Side-chain changes in a nanobody against a YlbF family regulator

The target was a YlbF family regulator from Clostridiaceae, or possibly one domain of it. The site lay on its helices, where hydrophobic side chains sit among polar and charged ones.

Target sequence: MSIGRQVVQQIINTREFMELKDAQRNLNNYPKIKQEVEVFQKKQNEIMSKSSSPQEAEQKLRSLTNEFRNLSQYPEVQKMIKAGERFNKMMQNIYKEINEGLASYLKG

Starting nanobody: DVQLVESGGGLVQPGGSLRLSCAASESFLFFNAMAWYRQGPGEQRELVAVISGSGITLYADSVKGRFTISRDNAKNMVYLLMSNLRPEDTAVYYCNRVSGTPWGQGTQVTVSS

Backbone model:
């Protein structure tokens, strides 16, 4: 098993990964809410892709954000956001430990 | 409301580089578009760069190729890496959500020889 696959096996057994997977599975039980999240993300990306400048995009992005301002009020969305943030924090700590560890051995 | 704190500004010579940071007091909604604005002396605030929740970026023509916006959702941070700075980049720089939430105090960037 490669070093990369060994790392994946460790990550998928973390509480943070299991909570992320559970939050994503829970959102599948709320297909209308899931659809709203997907529509929001798709529309945001379309505005960014069609615009040649941030000035062109700004009013459309502001209107889109206001249209979907209630997304953060759904408990299912809050759960997904928090799980995603915790998982990303764990991944950043892992990357930091790897970088600092390697740098220490290369200097020493 | 989310409070935003800009930092990393300073005095730099033309051609120099700075990295600005934007910290949120609480968690961001990870799919919000975030932006950097700047306001020069006696000027209106202008939009400099935008990054979507998914990481798609847009830049004002005046900074394209010189500035890079990025985000780190795990740290609730948005960054602006500024390279090859020019005197006309002198301004107070602000970060914000594109939804029009309250402004932070900003961070001063001064490009002078």
């Amino acid at each position: 098993m490669s070093i990369g696959r060994q790392v994946v096996q460790q990550i998928i057994n973390t509480r943070e990964f299991m909570e992320l997977k559970d939050a994503q599975r829970n959102l599948n039980n709320y297909p209308k809410i899931k659809q709203e999240v997907e529509v929001f993300q798709k529309k945001q990306n379309e505005i960014m892709s069609k615009s040649s400048s941030p000035q062109e995009a700004e009013q459309k992005l502001r209107s889109l954000t206001n249209e979907f301002r209630n997304l953060s009020q759904y408990p299912e969305v809050q759960k997904m956001i928090k799980a995603g943030e915790r998982f990303n924090k764990m991944m950043q700590n892992i990357y930091k430990e790897i970088n600092e560890g390697l740098a220490s051995y290369l200097k020493g | 409301d989310v409070q935003l704190v800009e930092s990393g500004g300073g005095l730099v010579q033309p051609g120099g580089s700075l990295r600005l940071s934007c910290a949120a007091s609480e968690s961001f909604l990870f799919f919000n578009a975030m932006a950097w604005y700047r306001q020069g002396p006696g000027e209106q605030r202008e939009l400099v760069a935008v990054i979507s929740g998914s990481g798609i970026t847009l830049y004002a023509d005046s900074v394209k190729g010189r500035f890079t916006i990025s985000r780190d959702n795990a740290k609730n941070m948005v960054y602006l890496l500024m390279s090859n700075l020019r005197p006309e980049d002198t301004a107070v720089y602000y970060c914000n959500r594109v939804s029009g939430t309250p402004w932070g105090q900003g961070t001063q960037v001064t490009v002078s020889s």

Residues are numbered sequentially along each chain, without an antibody numbering scheme. All complexes described here were modeled, and every outcome is a prediction rather than a measurement. Each mutant was made from, and compared with, the best design so far, called the template.

The first mutant combined F30->R in CDR1 with L58->I in CDR2, and it ranked worse. Binder F30 had only grazed the target, while L58 had rested against target M48 and P54. Branching closer to the backbone may fit that spot less well, but the mutant had no reliable pose to show which replacement mattered.

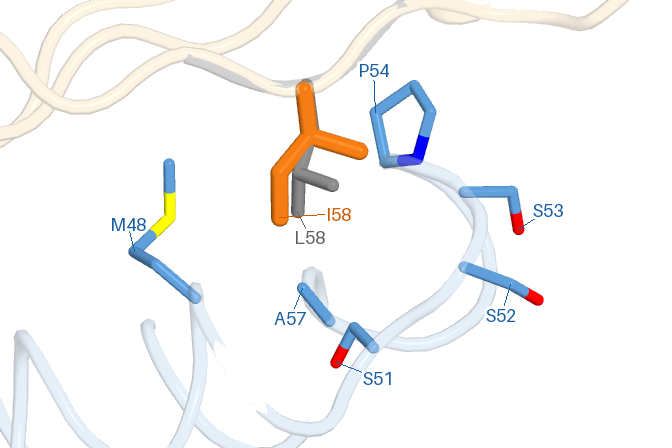
L58->I near target M48 and P54, overlaid on the earlier pose, with the old side chain gray, the new one orange and target residues blue. These views use one predicted model apiece and draw its polar contacts as dashes; the discussion ignores those that don't recur across predictions.

V50->W with Y59->F, both in CDR2, brought a large predicted loss. Binder V50 had sat against target M48 and P54, whereas Y59 was peripheral. No dependable pose emerged, though tryptophan was plausibly too bulky for the valine's space.

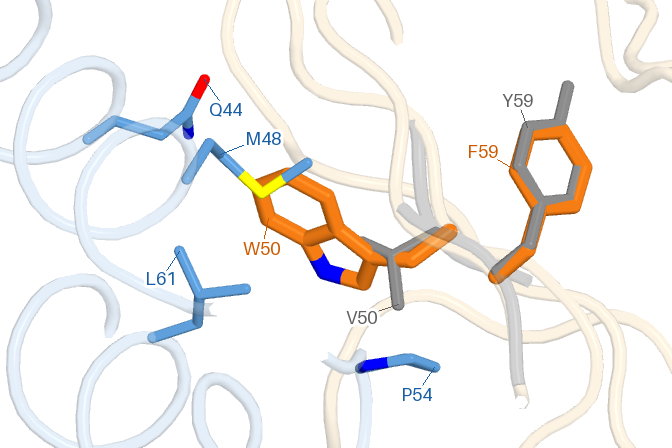
V50->W and Y59->F, overlaid on the earlier pose, with target Q44, M48, P54 and L61.

Another CDR2 pair, S52->L and L58->E, underperformed badly in silico and could not be placed with confidence. Binder S52 had nestled against target Q44 and M48. Leucine may have crowded them, and glutamate would have put a charge beside the nonpolar target M48 and P54.

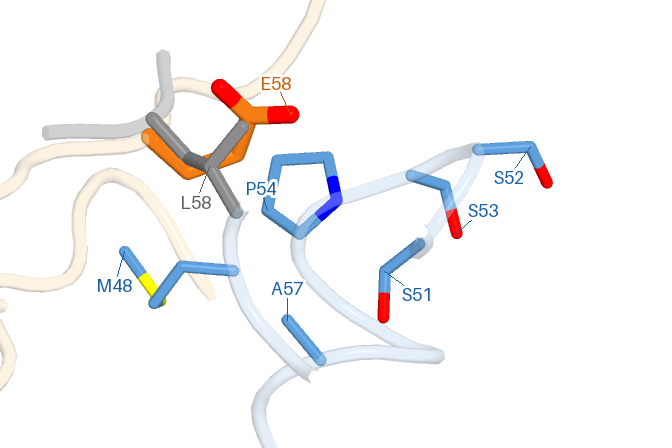
L58->E with target M48, P54 and A57.

The mutant carrying I51->A and Y59->F was inferior by the score. These CDR2 positions only brushed target M48 and P54, respectively, before and after. Elsewhere, hydrogen bonds from binder S27 to target E85 and from the binder L47 backbone to target Q55 disappeared, suggesting an indirect effect.

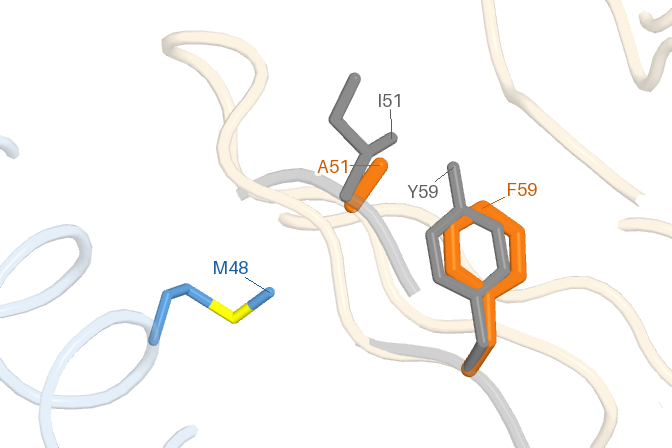
I51->A and Y59->F near target M48, with the old binder overlaid on the new pose.

G53->N together with S54->L ranked far worse. This tip of CDR2 had hydrogen-bonded to target Q44 through the G53 backbone and to target N45 through S54. Leucine has no hydroxyl to offer, a possible cause, although no trustworthy pose was available to check.

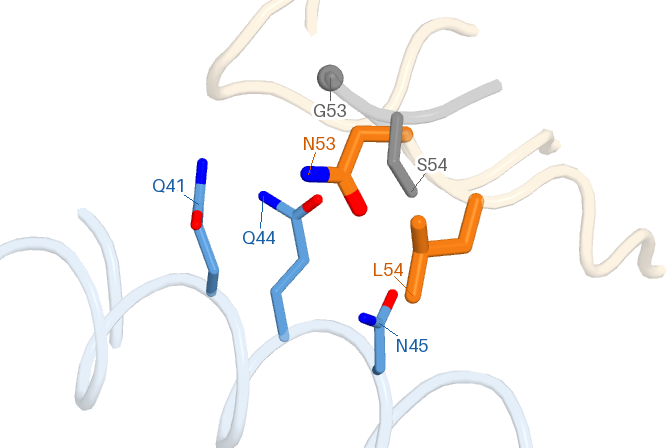
G53->N and S54->L with target Q41, Q44 and N45.

F31->L in CDR1 and S99->G in CDR3 gave a predicted gain and became the template. Like the phenylalanine, binder L31 contacted target F40 and I81 and made a backbone hydrogen bond to target Q44, but it traded target V77 for Q41 and L71. Glycine largely gave up the serine's contact with target T65, which now bonded to the binder V98 backbone in place of target R62. A better leucine fit or a more flexible CDR3 could each have helped.

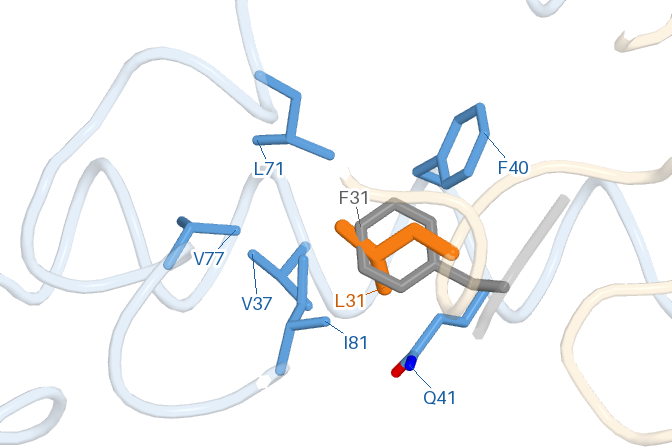
F31->L with target F40, Q41, L71, V77 and I81.

F30->S and G53->S outperformed that template in silico and were carried forward. Binder position 30 gave up most of its contact with target I81 and E85. Binder S53 kept the backbone hydrogen bond to target Q44 and added a side-chain bond, as a hydroxyl can with an amide. The binder A33 backbone also bonded to that glutamine, and framework D72 to target Q92. These polar links may have outweighed the lost packing, which included binder L31 against target F40 and Q41.

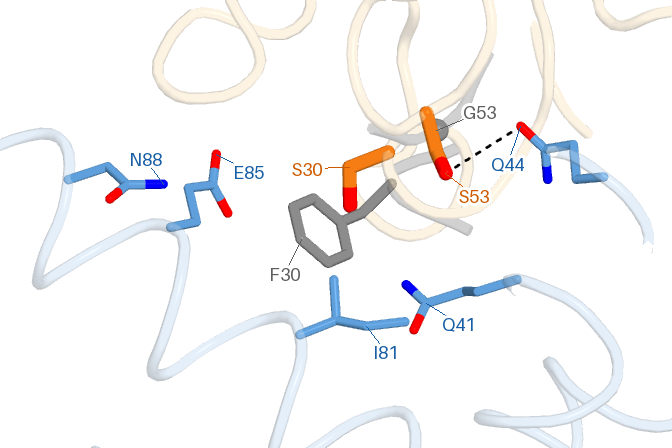
F30->S and G53->S with target Q44, I81 and E85.

With S30->Q and L58->F, the ranking was essentially unchanged, so the template stayed. Binder Q30 only skimmed target I81 and E85. Binder F58 kept target P54 but exchanged M48 for target S51, S53 and A57. The ring seemed to be tolerated, without evident benefit.

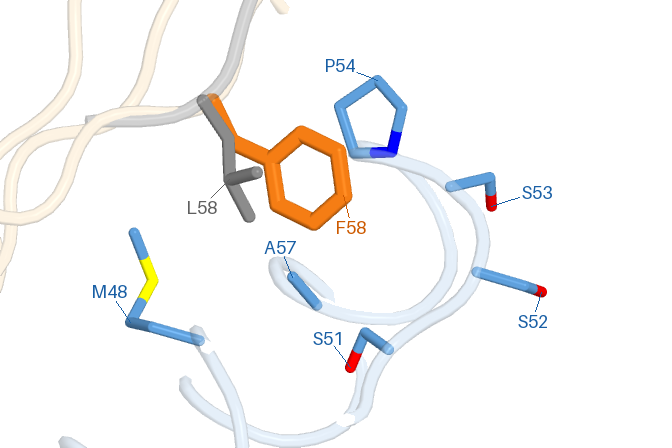
L58->F with target M48, S51, S53, P54 and A57.

Restoring two original residues through S53->G and G99->S produced a predicted loss. Binder S99 lay against target R62 and T65, but the side-chain bond from position 53 to target Q44 was gone. So were the bonds from binder A33 to target Q44 and binder Y37 to target E58. This fitted a useful role for the S53 hydroxyl without isolating it.

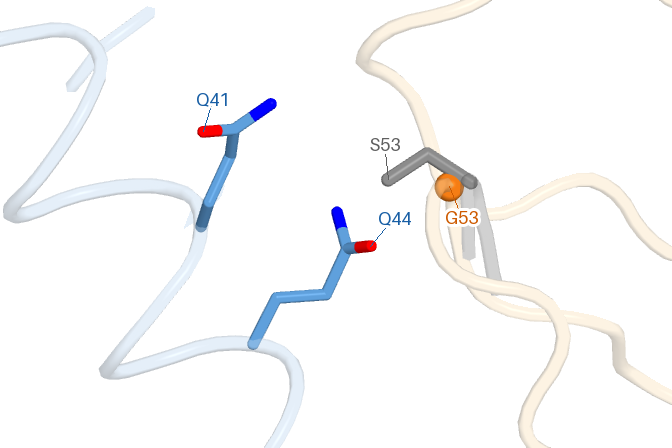
S53->G with target Q41 and Q44.

F28->E and A33->G in CDR1 were far inferior by the score. Binder F28 had leaned on target S72, while A33 had contacted target Q44 and L61 and bonded to the former through its backbone. Both new residues made only faint contact, and the pose shifted. The ring, the methyl group or both may have helped seat the loop.

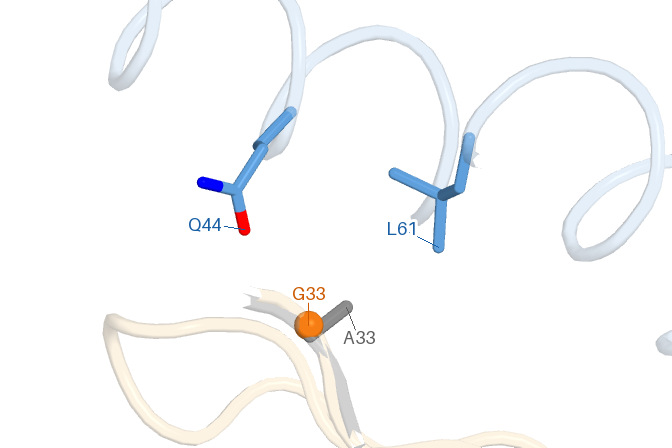
A33->G with target Q44 and L61.

L31->F paired with N32->A ranked worse. The restored phenylalanine reached target V37, L71, V77 and I81, while binder position 32 remained marginal. However, binder F28 left target S72, and bonds from binder A33 to target Q44 and binder N76 to target E85 were lost. The larger ring may have gained its contacts at its neighbors' expense.

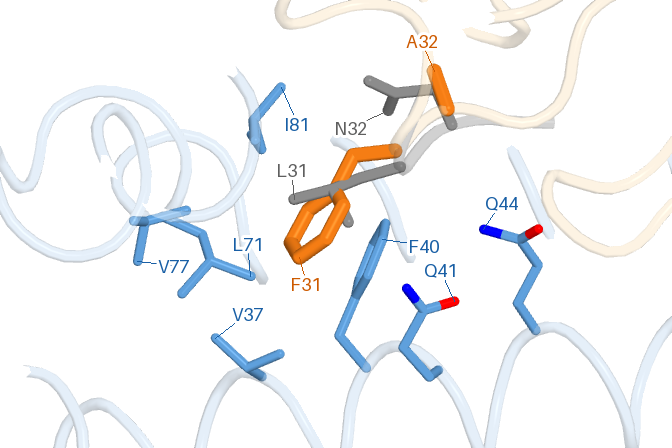
L31->F and N32->A with target V37, Q44, L71, V77 and I81.

V50->A and Y59->I made little difference in silico and were not kept. Alanine loosened the contact with target M48, and binder position 59 still just grazed target P54. Binder Y37 lost its hold on target E58, while binder L47 and S52 gained hydrogen bonds to target Q55 and N45, respectively, perhaps balancing the losses.

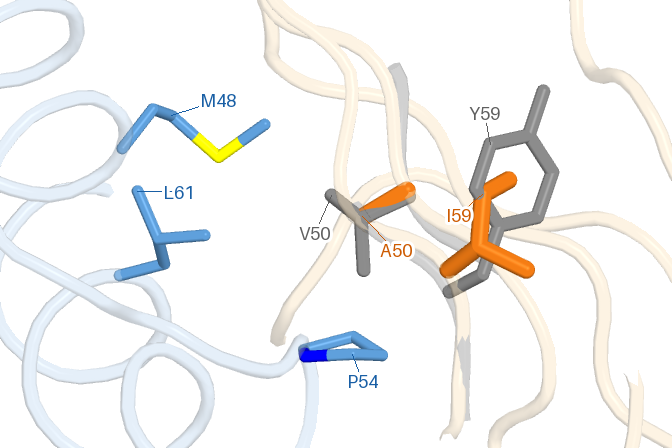
V50->A and Y59->I with target M48, P54 and L61.

A large predicted loss followed S27->N and L31->P in CDR1. Binder position 27 stayed at the fringe, and proline contacted target F40 and I81 while keeping the backbone bond to target Q44. Yet binder F28 lost target S72, and binder A33 lost its bond to target Q44. Proline's rigid backbone may have strained the loop.

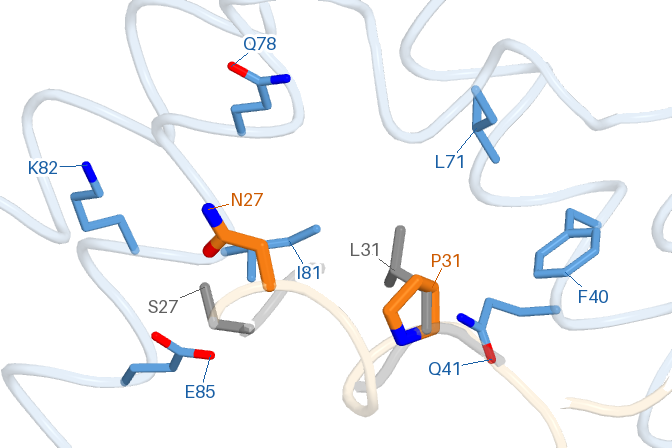
S27->N and L31->P with target F40, Q78, I81, K82 and E85.

The conservative CDR2 replacements S52->A and S54->T ranked far worse. Binder A52 still sat against target Q44 and M48, and T54 kept the hydrogen bond to target N45 while adding some packing there. The contacts did not explain so large a drop.

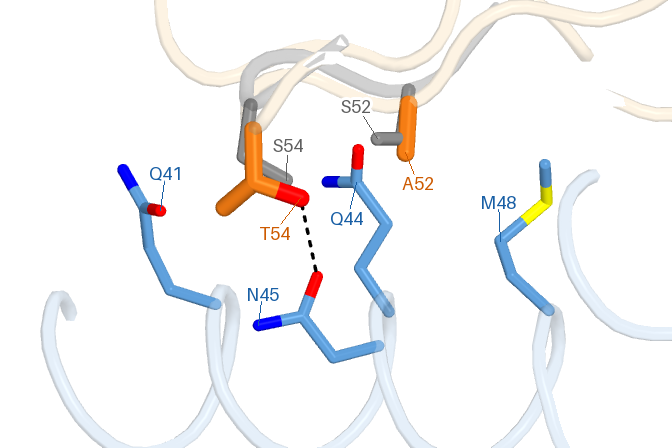
S52->A and S54->T with target Q44, N45 and M48.

S52->Y with Y59->F also underperformed by a wide margin in silico. The nanobody adopted a different pose, with binder Y52 away from target Q44 and M48 and only brushing target M91, and the F59 backbone bonded to target Q92. Tyrosine probably did not fit the original spot, though size alone could not account for the result with alanine.

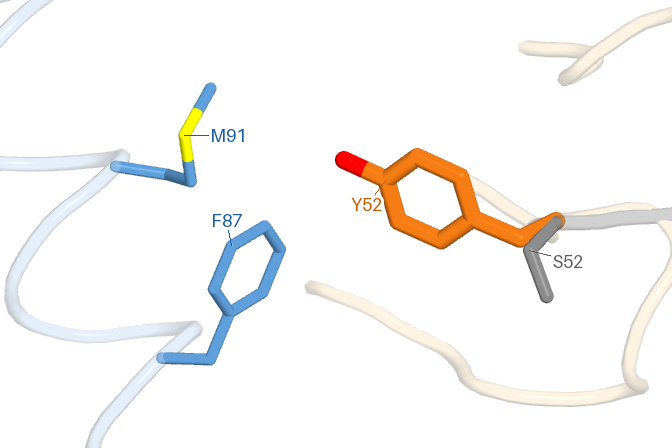
S52->Y near target F87 and M91, with the old binder overlaid on the new pose.

N32->W in CDR1 and I56->E in CDR2 were superior by the score and were kept. Where asparagine had hardly reached the target, tryptophan lay against target F40, T65 and R69, a setting suited to a broad ring that can meet both aromatic and arginine side chains. Binder E56 retained target M48 but lost N45, and binder F28 gained target Q78, I81 and K82. The binder L31 and A33 backbones lost their bonds to target Q44. The added CDR1 packing plausibly outweighed this, although neither replacement was tested alone.

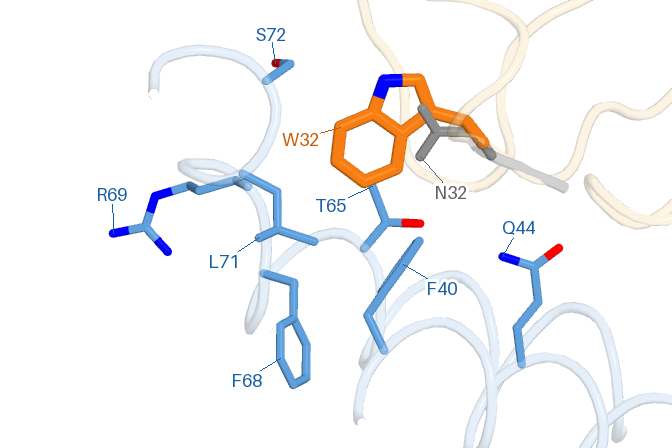
N32->W with target F40, T65, F68 and R69.

That mutant was the best design overall, ranking far better than the start, with a confidently predicted interface. It carried F30->S, F31->L, N32->W, G53->S, I56->E and S99->G.

Final nanobody: DVQLVESGGGLVQPGGSLRLSCAASESFLSLWAMAWYRQGPGEQRELVAVISSSGETLYADSVKGRFTISRDNAKNMVYLLMSNLRPEDTAVYYCNRVGGTPWGQGTQVTVSS

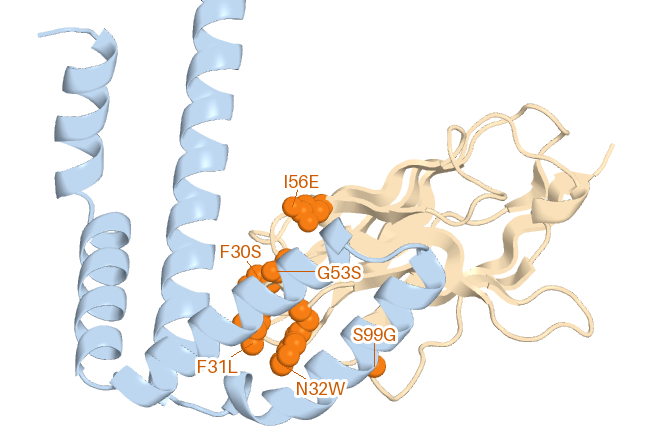
The final complex, with the target pale blue, the binder pale orange and side chains that differ from the start as orange spheres.

For this target, the predictions favor hydrophobic packing from CDR1: binder F28 against target S72, Q78, I81 and K82, leucine at 31 against target F40, L71 and I81, tryptophan at 32 against target F40, T65 and R69, and alanine at 33 against target L61. In CDR2 they favor serines at 52, 53 and 54, the first tucked against target Q44 and M48 and the others hydrogen-bonding to target Q44 and N45. Binder position 50 appears to need a small or modest side chain near target M48, and 58 a leucine or phenylalanine near target P54. Binder Y37 and D72 supply hydrogen bonds to target E58 and Q92, while V98 lies against target E58, L61 and R62.

Because replacements always came in pairs, the cautions are inferences too. The predictions argue against replacing binder S52 or S54, and against tryptophan at 50, glutamate at 28 or 58, proline at 31 and glycine at 33.